Side-chain edits in a minibinder against cytochrome b-c1 complex subunit 7-1

The starting design is a 63-residue minibinder that rests its second and third helices against a seed-plant protein, mitochondrial cytochrome b-c1 complex subunit 7-1. All structures and binding effects here are computed, and none has been measured.

Target sequence: MASLLKAFIDPKKNFLARMHMKAISTRLRRYGLRYDDLYDQYYSMDIKEAMNRLPREVVDARNQRLKRAMDLSMKHEYLPKDLQAVQTPFRGYLQDMLALVERESKEREALGALPLYQRTLP

Starting design: GHENDKLYEKLRKALEKAKGSPDAKEAVQRAMIKYLVIIIIEGEEPSEKAREAARVIFEILRQ

Predicted structure:
């Protein structure tokens, strides 16, 4: 029901968004990248903190994917098609952690302004 | 295009920084991410000049 209402309200916008994400997905597969690999930890403190909370194995895999993608691009190559097909370009590992870090930062800033008794758990 | 020209200059600046700075790895990594973002998000092919600069940067990162 919600997806029907969304299509009814703006079907052209939904189509363009799907085309854009499909194009990004195709390019991510070609280079063996995930969308989350493209976050720059030096761009913001929250991204750097989120990256610091990730398991080392996840960070190491990210670094390996980035190096492979650079090598492919410099050689004018893509991954073999069989390998492209098994890529998971939108399987995330950073966005959920980043959202948590961002929420914690906003809560710390807000605590000095509002005396809140919103916790009802023991 | 225009984004490719900016990419080349960013990569070239990262190379100069790499020669004499303890911050070289950070600058080179940031340039690498920008290079890939332009390919993936913007959908532009890197120019030959940008690829050559990237080759030199990649060699620095491998050391």
């Amino acid at each position: 029901m919600a997806s029907l209402l969304k299509a009814f309200i703006d079907p052209k916008k939904n189509f363009l968004a799907r085309m854009h994400m499909k194009a990004i997905s195709t390019r991510l597969r070609r280079y063996g990248l995930r969308y989350d690999d493209l976050y720059d930890q030096y761009y913001s403190m929250d991204i750097k903190e989120a990256m610091n909370r990730l398991p080392r194995e996840v960070v190491d895999a990210r670094n390996q994917r980035l190096k492979r993608a650079m090598d492919l691009s410099m050689k004018h190559e893509y991954l073999p098609k069989d390998l492209q097909a098994v890529q998971t370009p939108f399987r995330g590992y950073l966005q959920d952690m980043l959202a948590l870090v961002e929420r914690e930062s906003k809560e710390r800033e807000a605590l000095g302004a509002l005396p809140l008794y919103q916790r009802t758990l023991p | 295009g225009h984004e490719n020209d900016k990419l080349y200059e960013k990569l070239r600046k990262a190379l100069e920084k790499a020669k004499g700075s303890p911050d070289a790895k950070e600058a080179v990594q940031r340039a690498m991410i920008k290079y890939l973002v332009i390919i993936i998000i913007e959908g532009e092919e890197p120019s030959e000049k940008a690829r050559e600069a990237a080759r030199v940067i990649f060699e620095i990162l491998r050391q």

On helix 2, binder Met32, Ile33, Tyr35, Leu36, Ile39, Ile40 and Ile41 cover a largely nonpolar surface that includes target Leu28, Leu33, Leu38, Leu66 and Met70. Binder Glu26, Gln29 and Arg30 gather around Tyr42 in a target loop. From helix 3, binder Arg51, Arg55 and Phe58 reach the target stretch between Lys67 and His76. Each design is made from and compared with the incumbent, the best so far, which is initially the starting design.

1. Problem. Binder Ile40 in helix 2 lies against target Arg27, Leu28, Leu33 and Leu38, and its backbone hydrogen-bonds to that arginine. Does p.Ile40Val favour or disfavour binding?

Solution. It is predicted to do neither, so the incumbent stays. Valine keeps the hydrogen bond and the contacts with target Leu28 and Leu38, which may be enough to tolerate a side chain one carbon smaller.

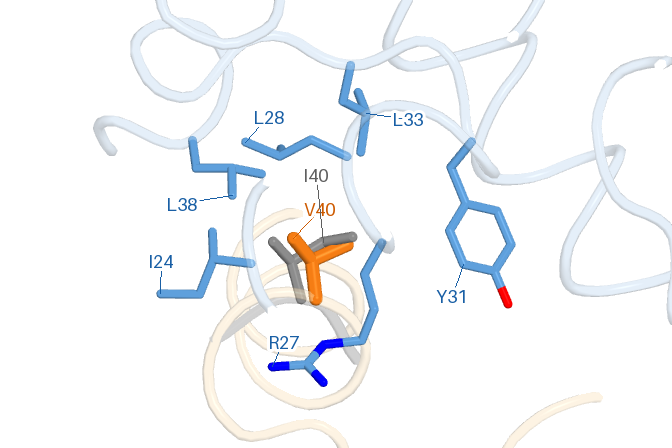
The p.Ile40Val site, with the old side chain gray, the new one orange, and target residues including Arg27, Leu28, Leu33 and Leu38 blue. Here and below, any dashes link polar atoms that lie close in one sampled model; some don't hold up in repeat predictions, and the text doesn't count them.

2. Problem. Binder Met32 in helix 2 rests on target Leu66 and Met70. Is the p.Met32Leu variant a weaker or stronger partner?

Solution. Apparently neither, as modelled, and methionine stays. The shorter, branched leucine only grazes target Met70, and binder Leu36 loses target Ala69. Methionine's full reach seems dispensable here.

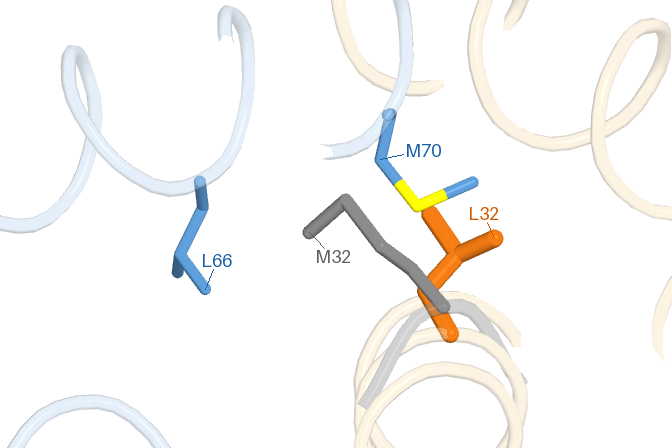
The p.Met32Leu edit beside target Leu66 and Met70.

3. Problem. Binder Arg30 in helix 2 forms a salt bridge with target Asp40 and leans on target Tyr42. Is p.Arg30Met likely to make the binder stickier?

Solution. No, predicted binding is about unchanged, and the incumbent stands. Methionine keeps the tyrosine contact but cannot form the bridge, and binder Ile41 loses target Tyr35. The charge pair probably contributes little overall.

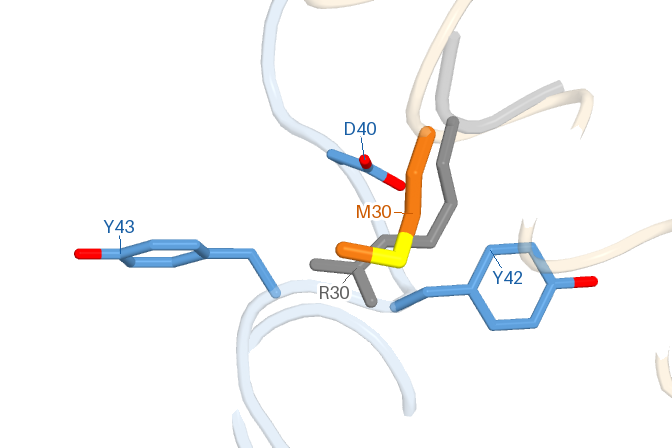
The p.Arg30Met edit with target Asp40, Tyr42 and Tyr43.

4. Problem. Binder Ala54 in helix 3 just brushes target Met70 and Met74. What does p.Ala54Ile do to the interaction?

Solution. Nothing notable; the modelled interaction holds and alanine stays. Isoleucine settles against target Met70, while binder Leu36 loses target Ala69, so one nonpolar contact may simply replace another.

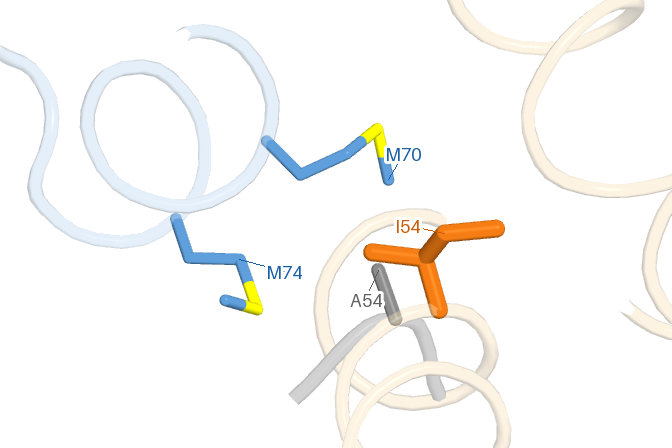
The p.Ala54Ile edit near target Met70 and Met74.

5. Problem. Binder Phe58 in helix 3 contacts target Lys67, Met70 and Met74. Is p.Phe58Ile a gain-of-affinity substitution?

Solution. No, computed affinity is much the same, and the edit is dropped. Isoleucine keeps both methionines but loses the lysine. Binder Leu36 gains target Leu66 and binder Arg51 gains target Met74, while binder Ile41 loses target Tyr35. These shifts plausibly cancel.

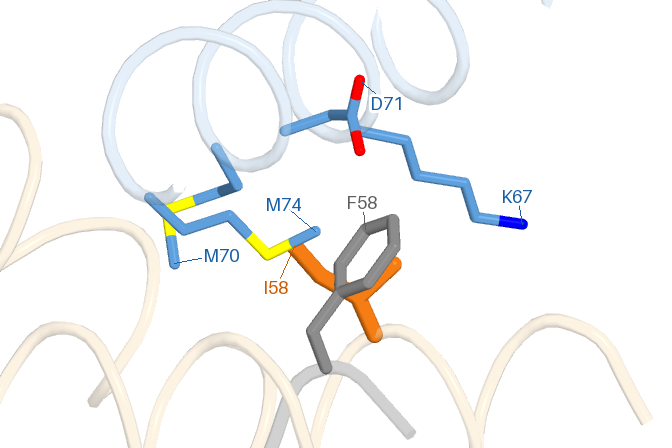
The p.Phe58Ile edit among target Lys67, Met70, Asp71 and Met74.

6. Problem. Binder Glu45, in the loop between helices 2 and 3, has no lasting contact with the target. Does p.Glu45Asp favour or disfavour binding?

Solution. It does neither in the prediction, and glutamate stays. Aspartate also finds no stable partner, so shortening this acidic side chain probably has little to disturb.

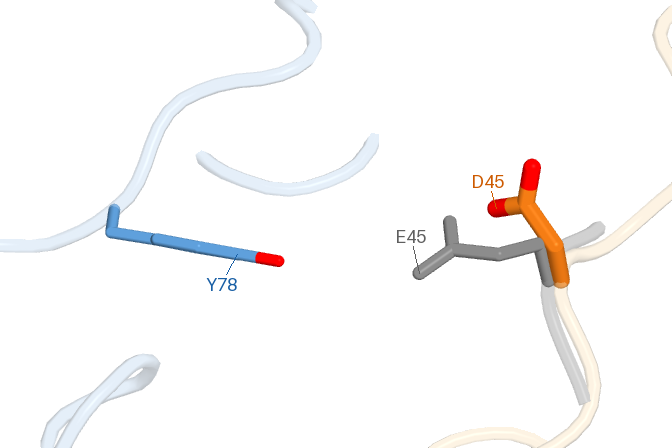
The p.Glu45Asp edit shown with target Tyr78.

7. Problem. Binder Arg51 in helix 3 lies against target His76, hydrogen-bonding to it and to the backbone of target Ser73. Is the p.Arg51Asn variant a weaker or stronger partner?

Solution. Neither, by the computed result, so the incumbent remains. Asparagine loses both bonds and scarcely reaches the histidine, and binder Ile41 parts from target Tyr35. The bonds may offer little advantage over bonding to water.

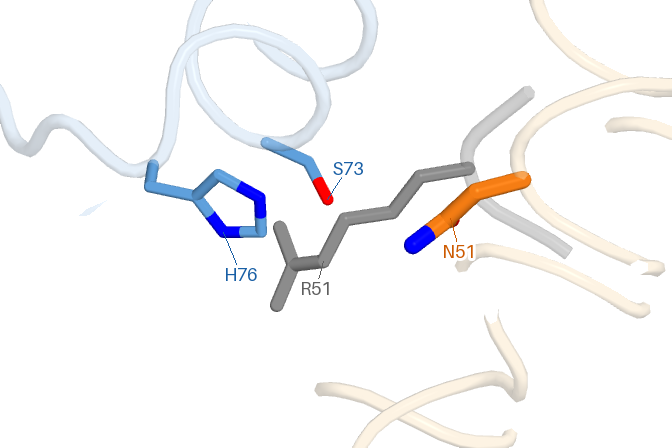
The p.Arg51Asn edit beside target Ser73 and His76.

8. Problem. Binder Glu26 in helix 2 sits against target Tyr42. Is p.Glu26Val likely to make the binder stickier?

Solution. No, binding is expected to stay about the same, and the edit is set aside. Valine meets the same ring, and binder Arg30 adds packing with target Asp40. Contact with this tyrosine seems not to need a negative charge.

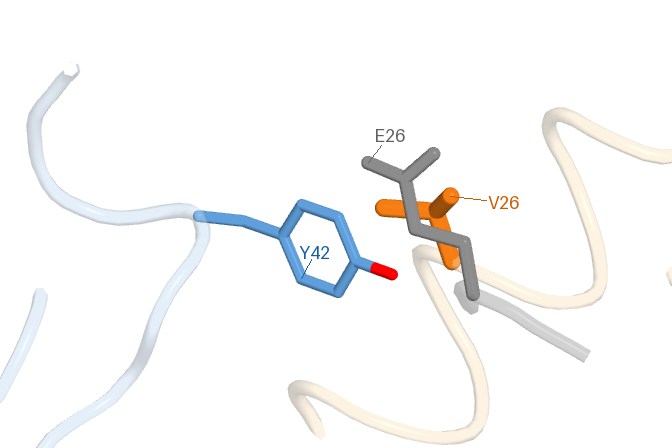
The p.Glu26Val edit next to target Tyr42.

9. Problem. Binder Arg30 still pairs with target Asp40 and touches target Tyr42. What does p.Arg30His do to the interaction?

Solution. The predicted interaction holds about level, so arginine stays. Histidine hydrogen-bonds to target Asp40 and nestles against target Asp40, Tyr42 and Tyr43. Binder Glu26 gains a salt bridge to target Lys48, binder Ile33 trades target Leu66 for Leu38 and Asp40, and binder Ile41 loses target Tyr35. More contacts need not mean a better design.

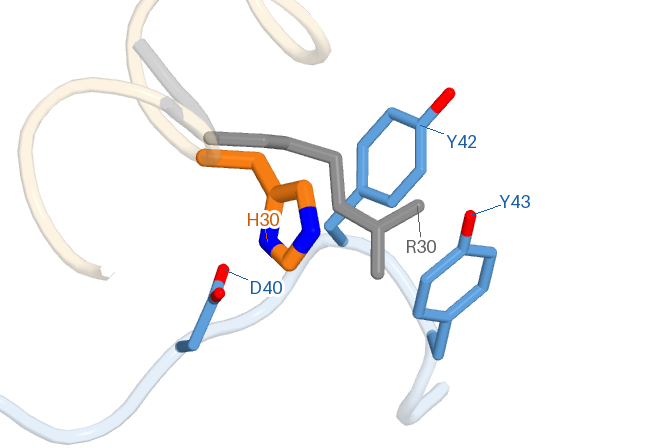
The p.Arg30His edit with target Asp40, Tyr42 and Tyr43.

10. Problem. The ring of binder Phe58 spans target Lys67, Met70 and Met74. Is p.Phe58Leu a gain-of-affinity substitution?

Solution. Yes, predicted affinity improves, and this design becomes the incumbent. Leucine contacts target Lys67, Asp71 and Met74, and the backbone of binder Leu61 hydrogen-bonds to that lysine. Binder Leu36 and Arg51 gain target Leu66 and Met74 respectively, but they also do so with isoleucine. The likelier explanation is shape: leucine branches farther from the backbone and may fit this target helix better.

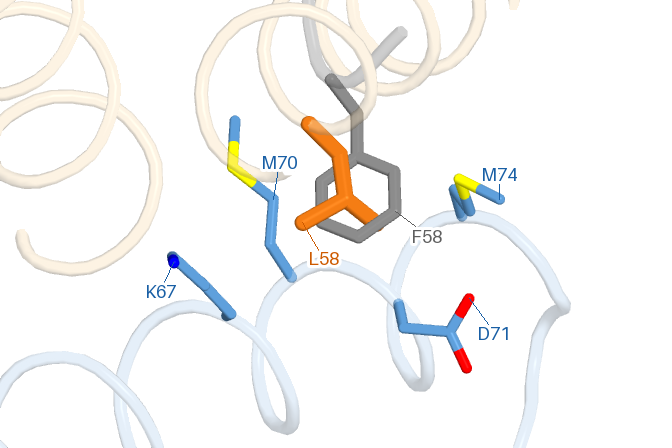
The p.Phe58Leu edit among target Lys67, Met70, Asp71 and Met74.

11. Problem. In the incumbent, binder Arg55 of helix 3 lies along target Met74. Does p.Arg55Thr favour or disfavour binding?

Solution. It is predicted to disfavour binding and is discarded. Threonine still touches the methionine, but binder Leu58 and Leu61 both lose target Lys67. A short, beta-branched residue suits a helix less well and may alter how helix 3 sits.

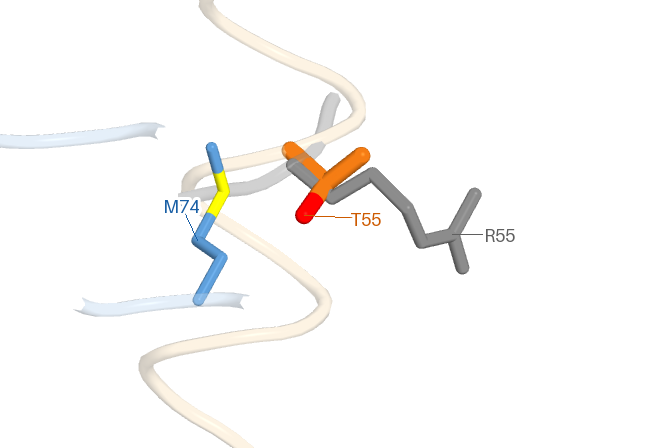
The p.Arg55Thr edit beside target Met74.

12. Problem. Binder Ile57 in helix 3 presses against target Met70. Is the p.Ile57Asp variant a weaker or stronger partner?

Solution. Weaker, the prediction suggests, so isoleucine stays. Aspartate makes no persistent contact, and binder Leu36, Arg51 and Leu58 lose target Leu66, Met74 and Asp71 respectively. A charge is costly to bury beside methionine, which probably unsettles the surrounding packing.

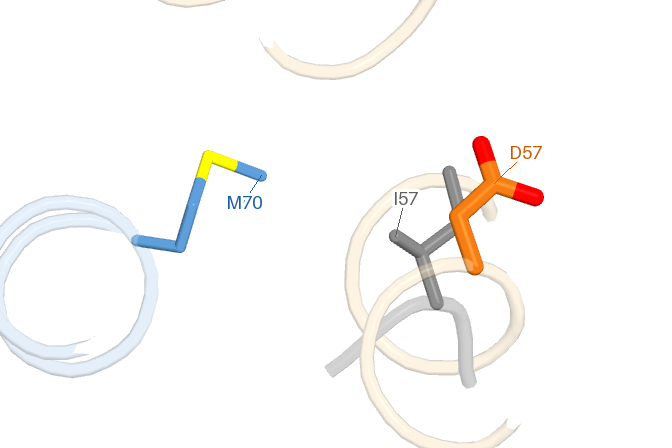
The p.Ile57Asp edit near target Met70.

13. Problem. Binder Arg62, at the end of helix 3, skims target Lys67 and Asp71. Is p.Arg62Tyr likely to make the binder stickier?

Solution. No, modelled binding is essentially unchanged, and the incumbent stands. Tyrosine rests on target Lys67, but binder Leu61 loses its bond to that lysine and binder Leu36 loses target Leu66 and Ala69. The losses may offset the gain.

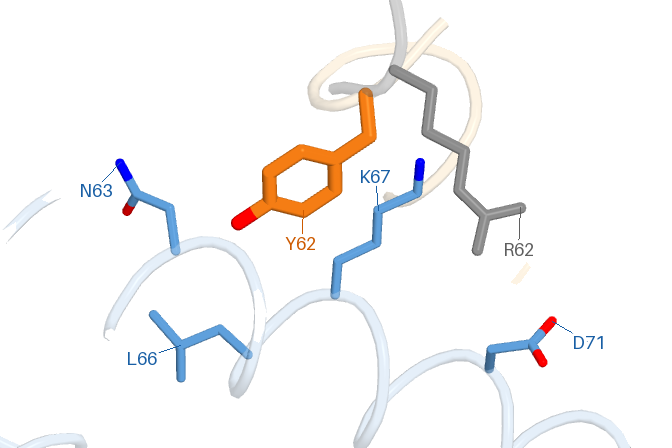
The p.Arg62Tyr edit with target Asn63, Leu66, Lys67 and Asp71.

14. Problem. In this incumbent, binder Arg30 touches target Tyr42 and lacks its earlier salt bridge. What does p.Arg30Tyr do to the interaction?

Solution. It tightens the predicted interaction and joins p.Phe58Leu in the new incumbent. Tyrosine lies against target Asp40 and Tyr42. Binder Met32 gains target Lys67, while binder Leu61 loses its bond there. A large aromatic ring may suit this loop better than methionine or histidine, although those variants carry binder Phe58, which clouds the comparison.

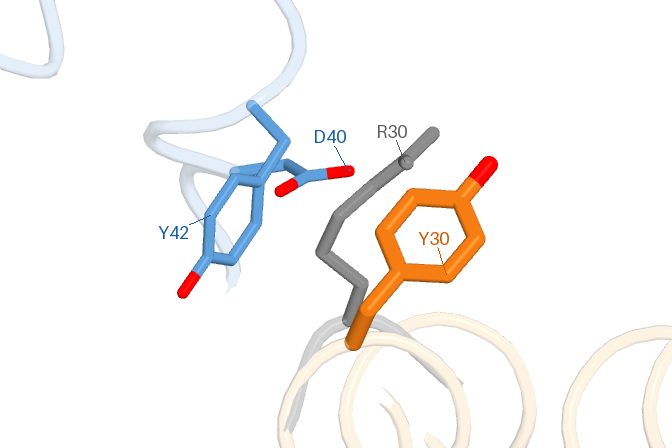
The p.Arg30Tyr edit beside target Asp40 and Tyr42.

15. Problem. Binder Tyr35 in helix 2 contacts target Met70 and Ser73, hydrogen-bonding to the serine. Is p.Tyr35Leu a gain-of-affinity substitution?

Solution. Yes, computed affinity improves, and the edit is carried forward. Leucine only grazes those two residues. Binder Leu36 gains target Met70, binder Gln29 gains target Tyr42, and binder Glu45 hydrogen-bonds to target His76. Meanwhile binder Tyr30, Met32 and Leu36 lose target Tyr42, Lys67 and Leu66 respectively. Removing the bulky ring may let the binder settle into a better position.

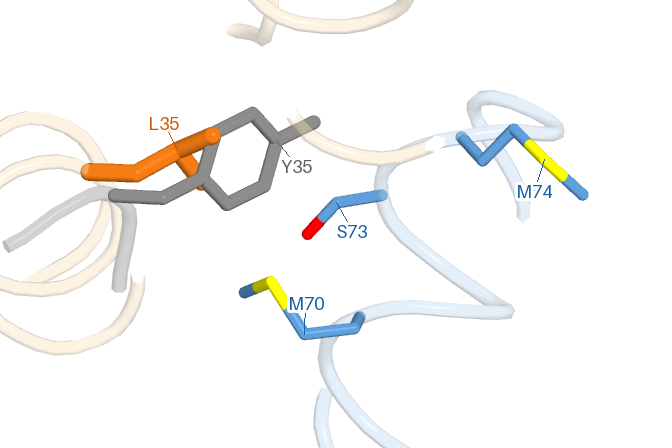
The p.Tyr35Leu edit near target Met70, Ser73 and Met74.

16. Problem. Binder Glu26 still rests on target Tyr42. Does the charge reversal p.Glu26Lys favour or disfavour binding?

Solution. It is expected to do neither, so glutamate stays. Lysine keeps the contact, and no others change. As with valine, the carbon portion of the side chain probably supplies all the ring needs.

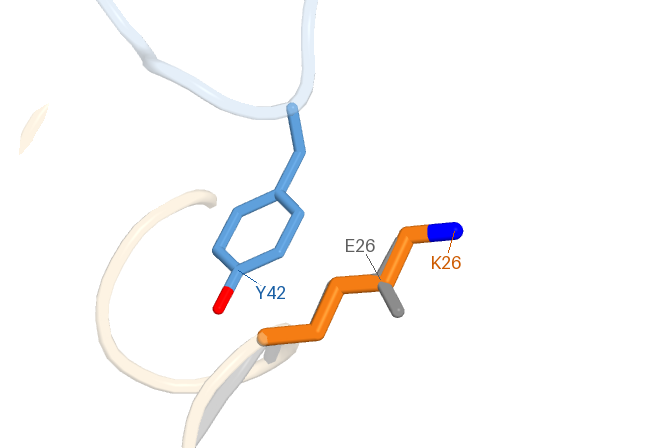
The p.Glu26Lys edit next to target Tyr42.

17. Problem. Binder Leu36 in helix 2 sits among target Leu33, Leu38, Ala69 and Met70. Is the p.Leu36Gln variant a weaker or stronger partner?

Solution. Far weaker, as predicted, and the incumbent remains. Glutamine makes only glancing contact with all four. Binder Gln29 and Ile33 lose target Tyr42 and Leu38 respectively, although binder Tyr30 and Leu35 pick up target Tyr42 and Met70. This nonpolar pocket probably cannot repay the cost of stripping water from an amide.

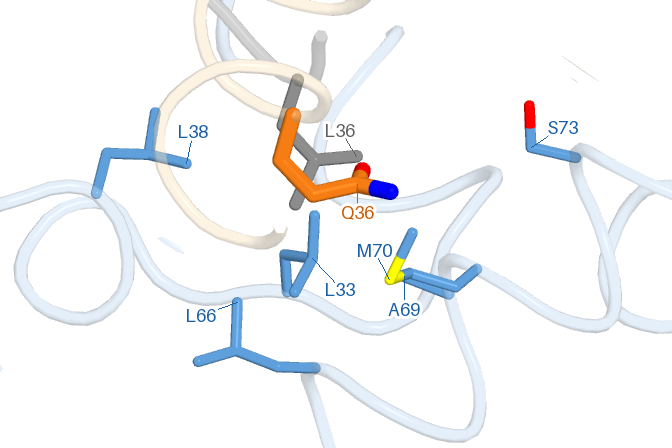
The p.Leu36Gln edit among target Leu33, Leu38, Ala69 and Met70.

The best design overall is design 15, which carries p.Arg30Tyr + p.Tyr35Leu + p.Phe58Leu. It is predicted to bind far better than the starting design, and its interface is modelled with confidence.

Final sequence: GHENDKLYEKLRKALEKAKGSPDAKEAVQYAMIKLLVIIIIEGEEPSEKAREAARVILEILRQ

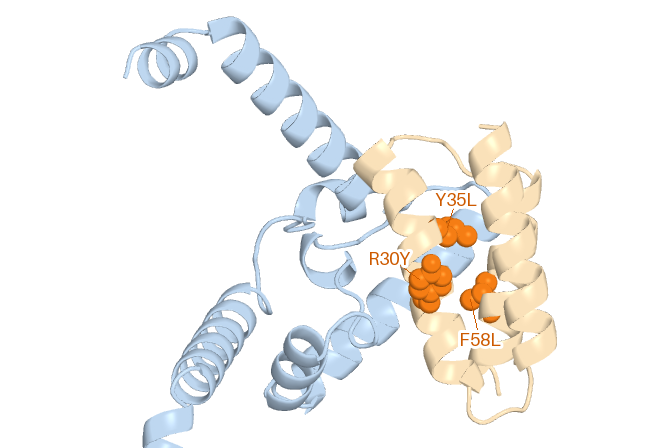
The whole final complex, with the target pale blue, the binder pale orange and the side chains that differ from the start as orange spheres.

The predictions favour a binder that covers this target's nonpolar surface with aliphatic side chains. On helix 2, binder Leu36 fills the pocket formed by target Leu33, Leu38, Ala69 and Met70, flanked by binder Met32, Ile33, Ile39, Ile40 and Ile41. On helix 3, binder Ile57 and Leu58 together cover target Met70 and Met74, with leucine preferred to phenylalanine or isoleucine at position 58.

They also favour leucine over tyrosine at binder position 35, arginine over threonine at 55, and tyrosine at 30. Binder Tyr30 keeps no steady target contact in the final model, so contacts do not fully explain its value. Binder Gln29, Glu45 and Arg51 add hydrogen bonds around the nonpolar patch, although the edits at 45 and 51 are neutral in the starting design. Binder position 26 accepts acidic, basic or nonpolar side chains.

The changes to avoid, by these predictions, are a polar residue at binder position 36 above all, an acidic one at 57, and a short, beta-branched one at 55. Nonpolar fit appears to matter more to this target than extra hydrogen bonds or salt bridges.